# Shaping a nanobody for a mycobacterial DUF4926 protein

A lone tyrosine is the only aromatic residue in a site otherwise made of aliphatic, small polar and charged residues. The site belongs to the target, a DUF4926 domain-containing protein from Mycobacteriaceae, and the binder is a 125-residue nanobody. All structures and outcomes here are model predictions, untested by experiment.

Target sequence: MYAEHDVVVLTRDLPEEGLVAGDVGAVVGRYAAGGYEVEFTAADGSTIAVVTLASDDIRPRRRREILHVREVA

Starting nanobody: DVQLVESGGGSVQAGGSLRLSCAASGKTDGILAMGWFRQAPGKEREGVAAGGRGGSSPYYADSVKGRFTVSLDNAENTVYLQMNSLKPEDTALYYCAAAKYFSARRFSPGSVIYWGQGTQVTVSS

Modelled complex:
Amino acid sequence: MYAEHDVVVLTRDLPEEGLVAGDVGAVVGRYAAGGYEVEFTAADGSTIAVVTLASDDIRPRRRREILHVREVA
Amino acid sequence: DVQLVESGGGSVQAGGSLRLSCAASGKTDGILAMGWFRQAPGKEREGVAAGGRGGSSPYYADSVKGRFTVSLDNAENTVYLQMNSLKPEDTALYYCAAAKYFSARRFSPGSVIYWGQGTQVTVSS
């Protein structure tokens, strides 16, 4: 479903990672059982999290979506 | 509808080794990580080590880095914990856990969907 380098949007909160639904990440890997490695990066280039997620935990950006920013603590 | 079956616990002297194993049976398709928590008397349950199905670097608690090795056999839905250089402080009830996502930075109870019943590890000085 998703390819490496695809931009994806988190569909649910991951509070232990400091992430919320709507956060934008990039697919950095996948494995045959259908999981995806997704990296969430801050504006300074630092990695906030790299998480293994199911396909239902992410979605593509929609054509008409406006990007908003959220600052992590 | 998923059962986690732990084995390998027991008693050992300080400096010794133990290997825990835990097999998941049933509908495992929602499990993206497996790992271990432990709880000593009077202490909170803590994440020890975990591996993701994606094969990224495992999580280890700082207190066990270099001594414990977690490995995950995706084909058998089985997680192992090799515990070397055991210390009395490692004495605890060790719980197998299956999680709905994986992060190498932490292994928190909030990610866990299935718990094992626990296996006792006792390290005497």

Numbering runs sequentially along each chain and follows no antibody scheme. Each step mutates the template, the best binder so far. The model cannot place the starting nanobody reliably, so its contacts are unknown.

## Step 1

What is the predicted effect on binding of L32->W + S108->P, in CDR1 and CDR3?

Result: Negative. A bulkier side chain and a backbone-stiffening proline leave the placement uncertain, so no contact explains the decline. The template stays.

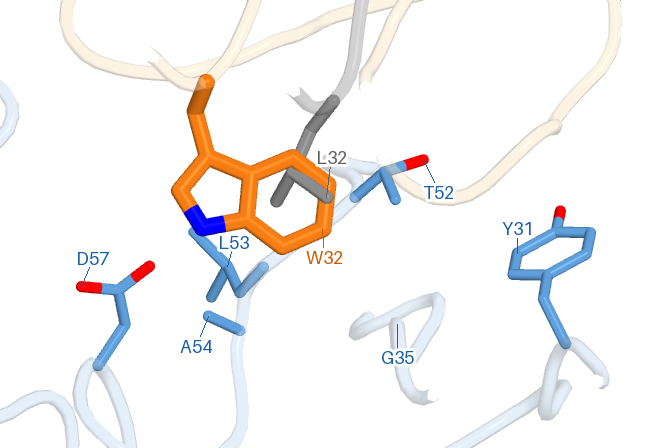
L32->W with target Y31, T52, L53 and A54; in close-ups, old side chains are gray, new ones orange and target residues blue. Only one of the repeated predictions is pictured each time, with dashes for its possible hydrogen bonds; the text follows the consensus of the predictions, so the two can differ.

## Step 2

How does predicted binding shift, if at all, with G110->S in CDR3?

Result: It hardly shifts. Trading a flexible glycine for a small polar residue still yields no dependable complex, and G110 is kept.

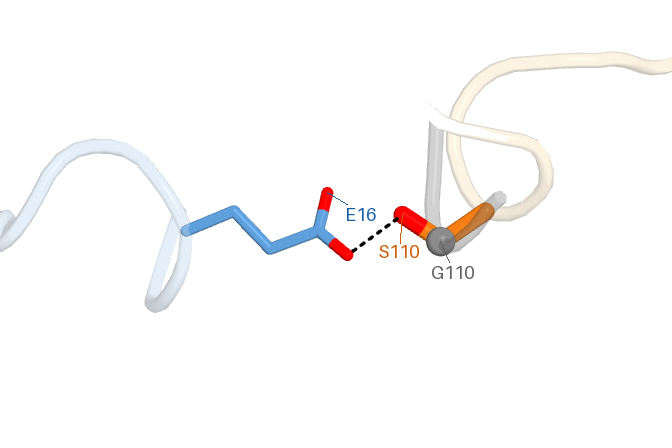
G110->S with target E16.

## Step 3

Weaker or stronger: the binder with L32->F + Y101->E, which adds a ring to CDR1 and replaces one with an acid in CDR3?

Result: Weaker, by prediction. The binding mode remains unresolved, and neither mutation can be singled out. Both are dropped.

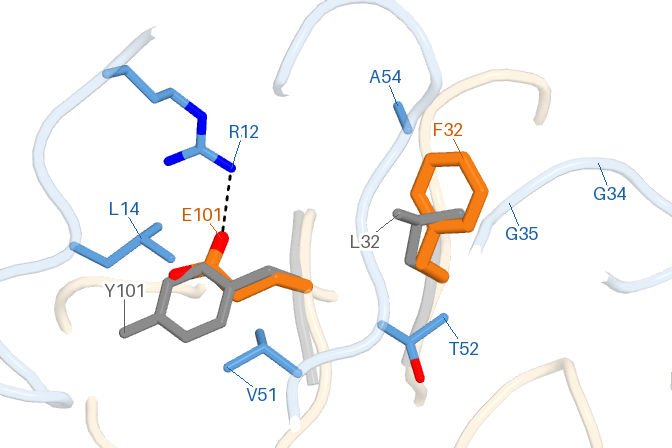
L32->F + Y101->E with target R12, L14, V51, T52 and A54.

## Step 4

Following G54->N + S108->K, an amide in CDR2 and a positive charge in CDR3, how does the binder compare with the template?

Result: It is predicted to bind worse. There is still no trustworthy interface to suggest why, and the starting sequence remains the template.

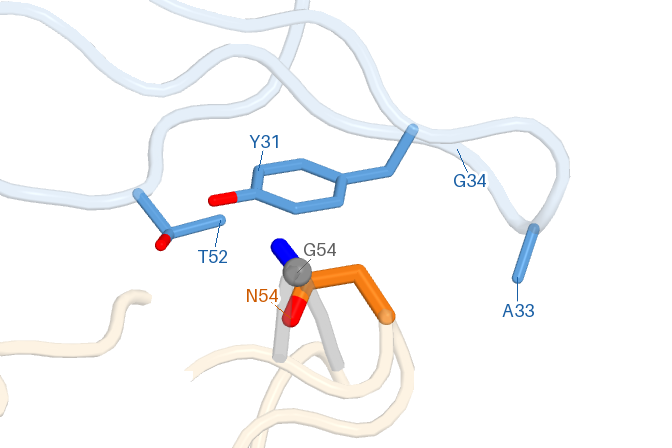
G54->N with target Y31, A33, G34 and T52.

## Step 5

If you tried G52->N + G54->L, giving two CDR2 glycines side chains, what would you anticipate?

Result: A large predicted improvement, and a well-defined complex. Binder N52 rests against target T52 and hydrogen-bonds to it, while binder L54 lies against target Y31, G35 and T52. A polar anchor beside a nonpolar patch plausibly fixes the loop in place, though their separate shares are unknown. This becomes the template.

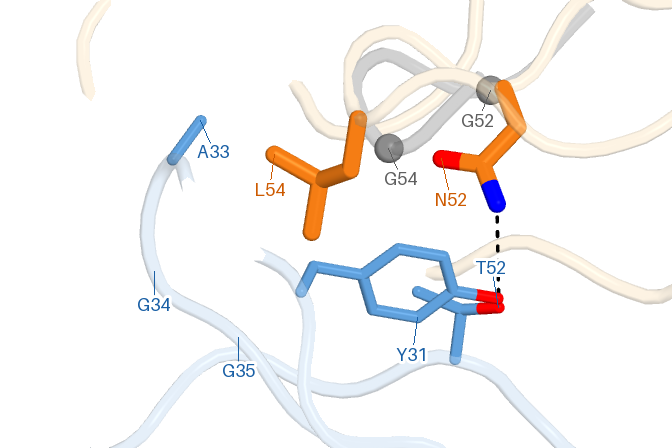
G52->N + G54->L with target Y31, G35 and T52, the old binder laid onto the new pose.

## Step 6

Binder S56 in CDR2 touches target Y31, and S103 in CDR3 grazes target E17, V50 and V51. What is the predicted effect of S56->M + S103->Y?

Result: Strongly negative. The model no longer settles on a placement. One or both larger side chains may crowd the interface, and the serines stay.

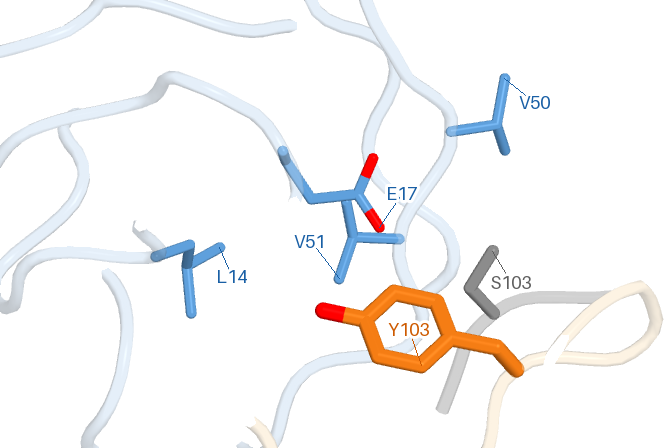
S103->Y with target L14, E17, V50 and V51.

## Step 7

Binder S111 in CDR3 only brushes target E16. How does predicted binding shift with S111->Q?

Result: It shifts upward. Q111 lies against target E16, probably because the longer, uncharged side chain reaches the acid without repelling it. Q111 joins the template.

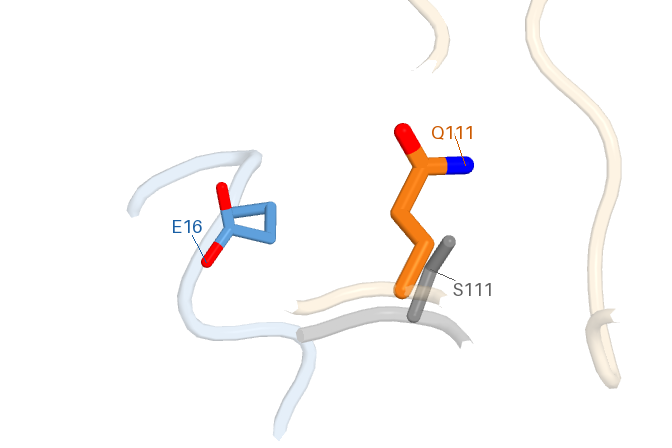
S111->Q with target E16.

## Step 8

In CDR3, binder F102 rests on target T52, their backbones hydrogen-bonded, and Q111 meets target E16. Weaker or stronger with F102->Y + Q111->R?

Result: Much weaker, the model predicts. Y102 keeps both contacts, R111 forms a salt bridge with target E17, and binder S108 gains a hydrogen bond to target E16. However, binder R106 and S108 lose their packing against target E17 and E16, respectively. The new arginine may disturb the loop's fit, but the added hydroxyl could also be responsible. Neither is kept.

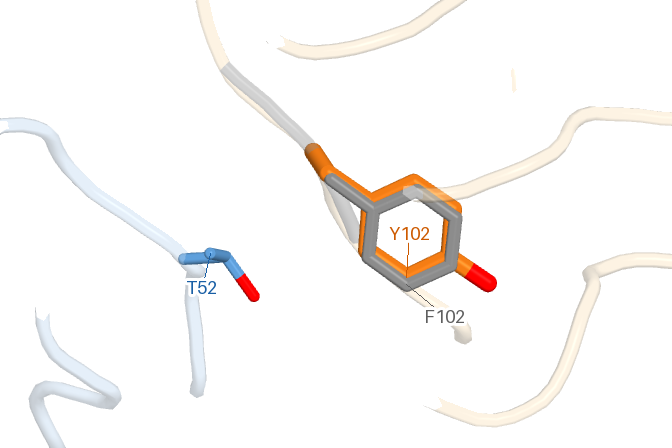
F102->Y with target T52.

## Step 9

Binder R106 in CDR3 lies along target E17 and forms a salt bridge with it. Following R106->V, how does the binder compare with the template?

Result: It is predicted to bind far worse, and its placement becomes uncertain. Short, neutral valine cannot pair with the acid, which suggests that arginine's reach and charge anchor this loop. R106 stays.

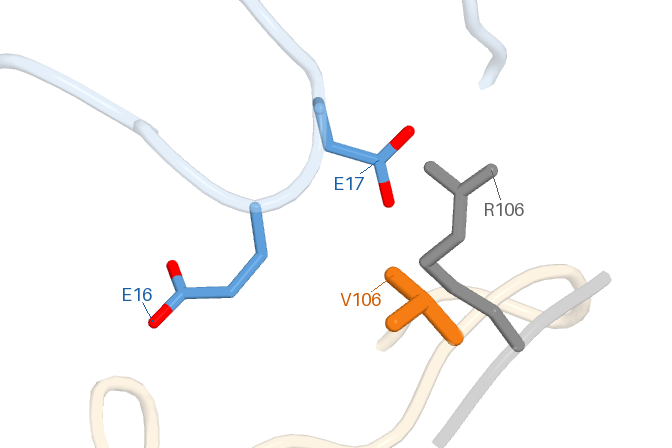
R106->V with target E16 and E17.

## Step 10

Binder I113 in CDR3 has no lasting contact with the target. What would you anticipate from I113->A?

Result: A predicted improvement. A113 makes no steady contact either, and binder Q111 even loses its packing against target E16. The contacts do not explain the gain, though a smaller residue might let the loop settle differently. A113 is carried forward.

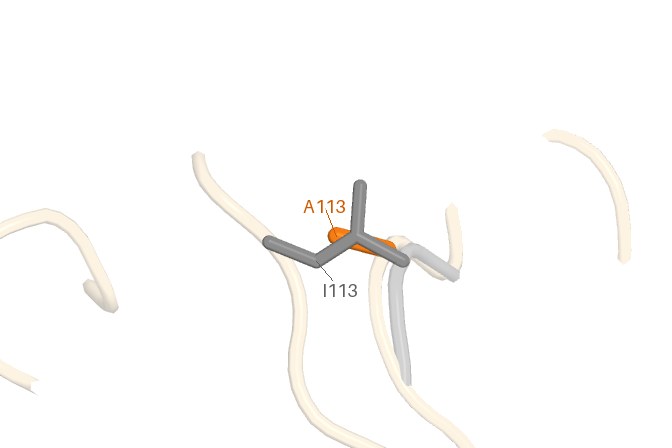
I113->A, with no target residue close enough to draw.

## Step 11

In CDR2, binder S56 touches target Y31, while P58 has no steady partner. What is the predicted effect of S56->G + P58->T?

Result: Positive. Neither new residue holds a contact, so the one between position 56 and target Y31 appears dispensable. Gaining a glycine and shedding a proline may relax the backbone, but that is conjecture. Both enter the template.

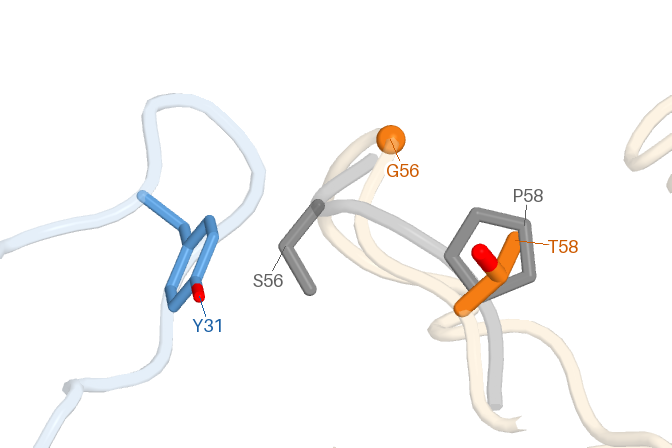
S56->G + P58->T with target Y31.

## Step 12

Binder S108 sits against target E16, and A113 stays clear of the target. How does predicted binding shift with S108->P + A113->V in CDR3?

Result: It barely moves. P108 still meets target E16, V113 finds no partner, and binder R106 loses its packing against target E17. The serine hydroxyl seems inessential, although opposing effects could cancel. The template is unchanged.

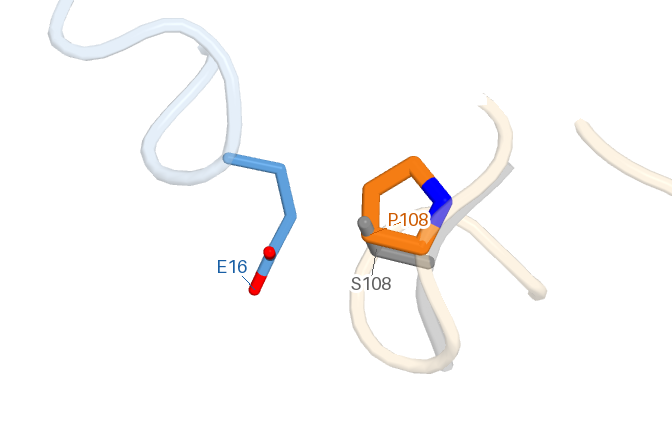
S108->P with target E16.

## Step 13

Binder Q111 now only skims target E16. Weaker or stronger with Q111->E?

Result: Weaker, as modelled. E111 presses against target E16 but brings its negative charge close to target E17. Since glutamate and glutamine are nearly the same size, repulsion is the likely cause. Q111 stays.

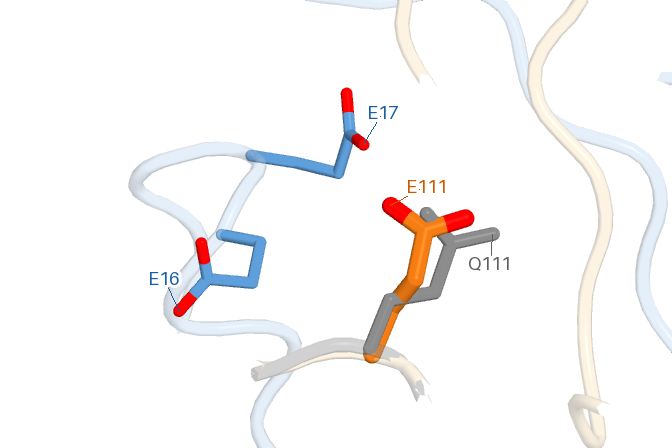
Q111->E with target E16 and E17.

## Step 14

Binder L54 in CDR2 covers target Y31, G35 and T52. Following L54->M, how does the binder compare with the template?

Result: It is expected to bind comparably. M54 keeps target Y31 and T52 and touches G34 in place of G35. The patch seems to accept either medium-sized nonpolar side chain. L54 is retained.

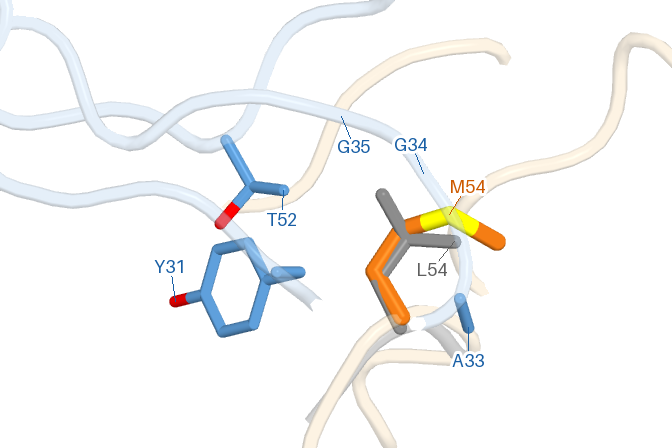
L54->M with target Y31, G34, G35 and T52.

## Step 15

In CDR3, binder Y101 nestles against target L14, E17, V51 and L53 and hydrogen-bonds to E17. Binder S103 lightly touches target E17, V50 and V51. What would you anticipate from Y101->R + S103->A?

Result: A steep predicted decline, with no reliable complex. Arginine probably suits this largely nonpolar spot less well than a ring tipped with a hydroxyl, though S103->A may contribute. Both are discarded.

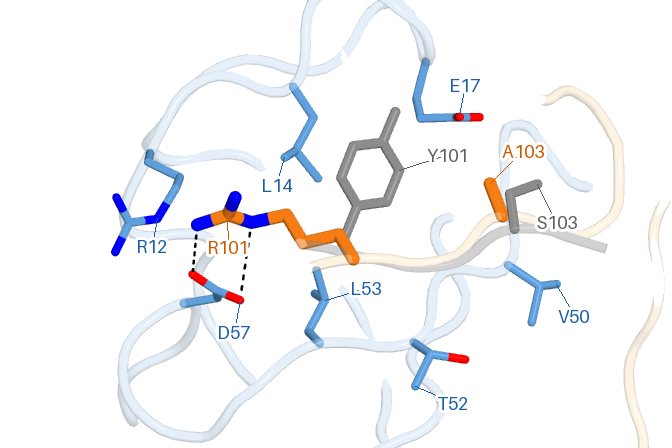
Y101->R + S103->A with target L14, E17, V50 and L53.

## Step 16

Binder F102 lies on target T52 with a backbone-to-backbone hydrogen bond, and R105, also in CDR3, grazes the target from T47 to V50. What is the predicted effect of F102->D + R105->L?

Result: Sharply negative. The placement becomes uncertain. Aspartate gives up the ring's packing and puts a charge beside the backbone pairing, a plausible cause that cannot be separated from R105->L. The template stands.

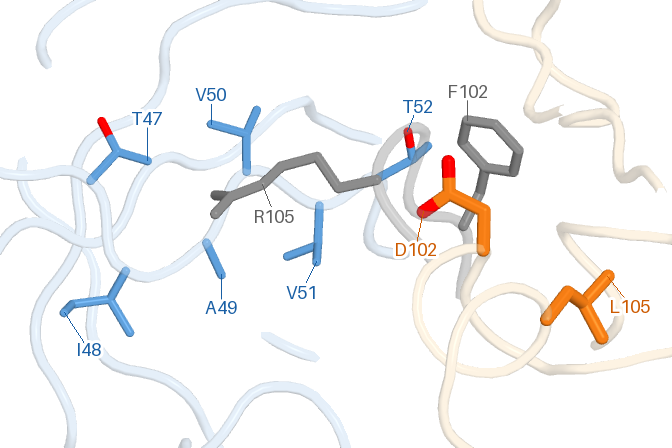
F102->D + R105->L with target T47 to T52, the variant laid onto the earlier design's pose.

## Step 17

Binder S108 rests against target E16. How does predicted binding shift with S108->R?

Result: It stays about level. R108 touches the same residue without forming a salt bridge. Binder R105 now leans on target T47, and the backbone of binder G110 hydrogen-bonds to target E16. These added contacts bring no clear gain, so S108 remains.

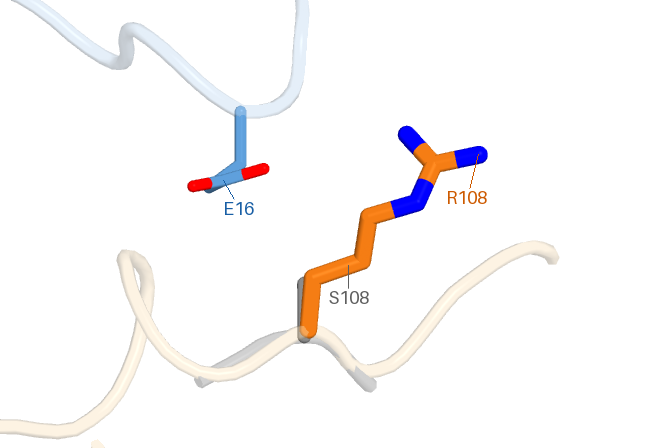
S108->R with target E16.

## Step 18

Binder R105 makes only glancing contact with target T47, I48, A49 and V50. Weaker or stronger with R105->S?

Result: Neither, by prediction. S105 has no steady contact, so the arginine apparently adds little. This points toward F102->D in step 16, although leucine at 105 is never tried alone. The template keeps R105.

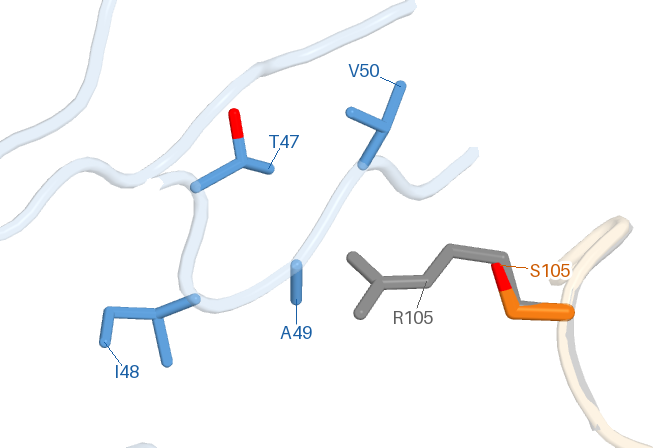
R105->S with target T47, I48, A49 and V50.

## The final design

The best design is the template from step 11, carrying G52->N + G54->L + S56->G + P58->T + S111->Q + I113->A. It is predicted to bind far better than the start, through a confidently modelled interface.

Final nanobody: DVQLVESGGGSVQAGGSLRLSCAASGKTDGILAMGWFRQAPGKEREGVAAGNRLGGSTYYADSVKGRFTVSLDNAENTVYLQMNSLKPEDTALYYCAAAKYFSARRFSPGQVAYWGQGTQVTVSS

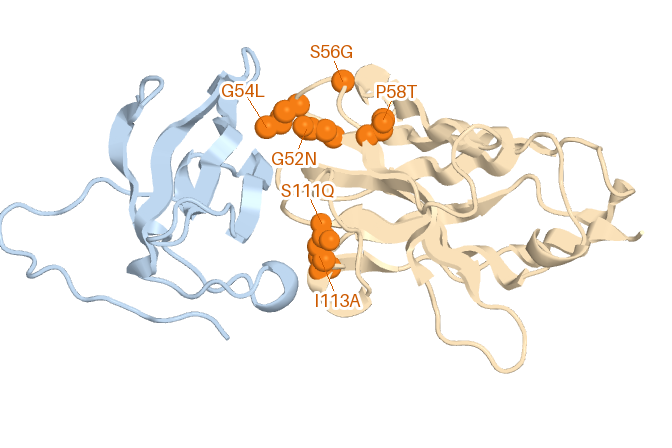
The final complex, with the target pale blue, the binder pale orange and side chains that differ from the start as orange spheres.

## What does this target want from a binder?

The predictions favor a binder that grips target T52 with two loops. From CDR2, the amide of N52 hydrogen-bonds to target Y31 and T52, while leucine or methionine at 54 covers the neighboring surface. From CDR3, F102 rests on target T52 and pairs with its backbone.

Target E17 is the other focus. The favored design meets it with a long, positive R106 and the hydroxyl of Y101, whose ring also covers target L14, V51 and L53. Binder L32 against target L53 and A54, the backbone of binder K100 bonded to target R12, and binder S108 against target E16 complete the interface.

At the margins, the predictions favor neutral glutamine at binder 111, alanine over isoleucine at 113, and glycine at 56 together with threonine at 58. Positions 105 and 108 appear tolerant. Avoid an acid at 111 and the loss of R106. On the weaker evidence of paired mutations, also avoid replacing Y101 or F102, adding bulk at 56 and 103, or placing arginine at 111, even though it gains a salt bridge.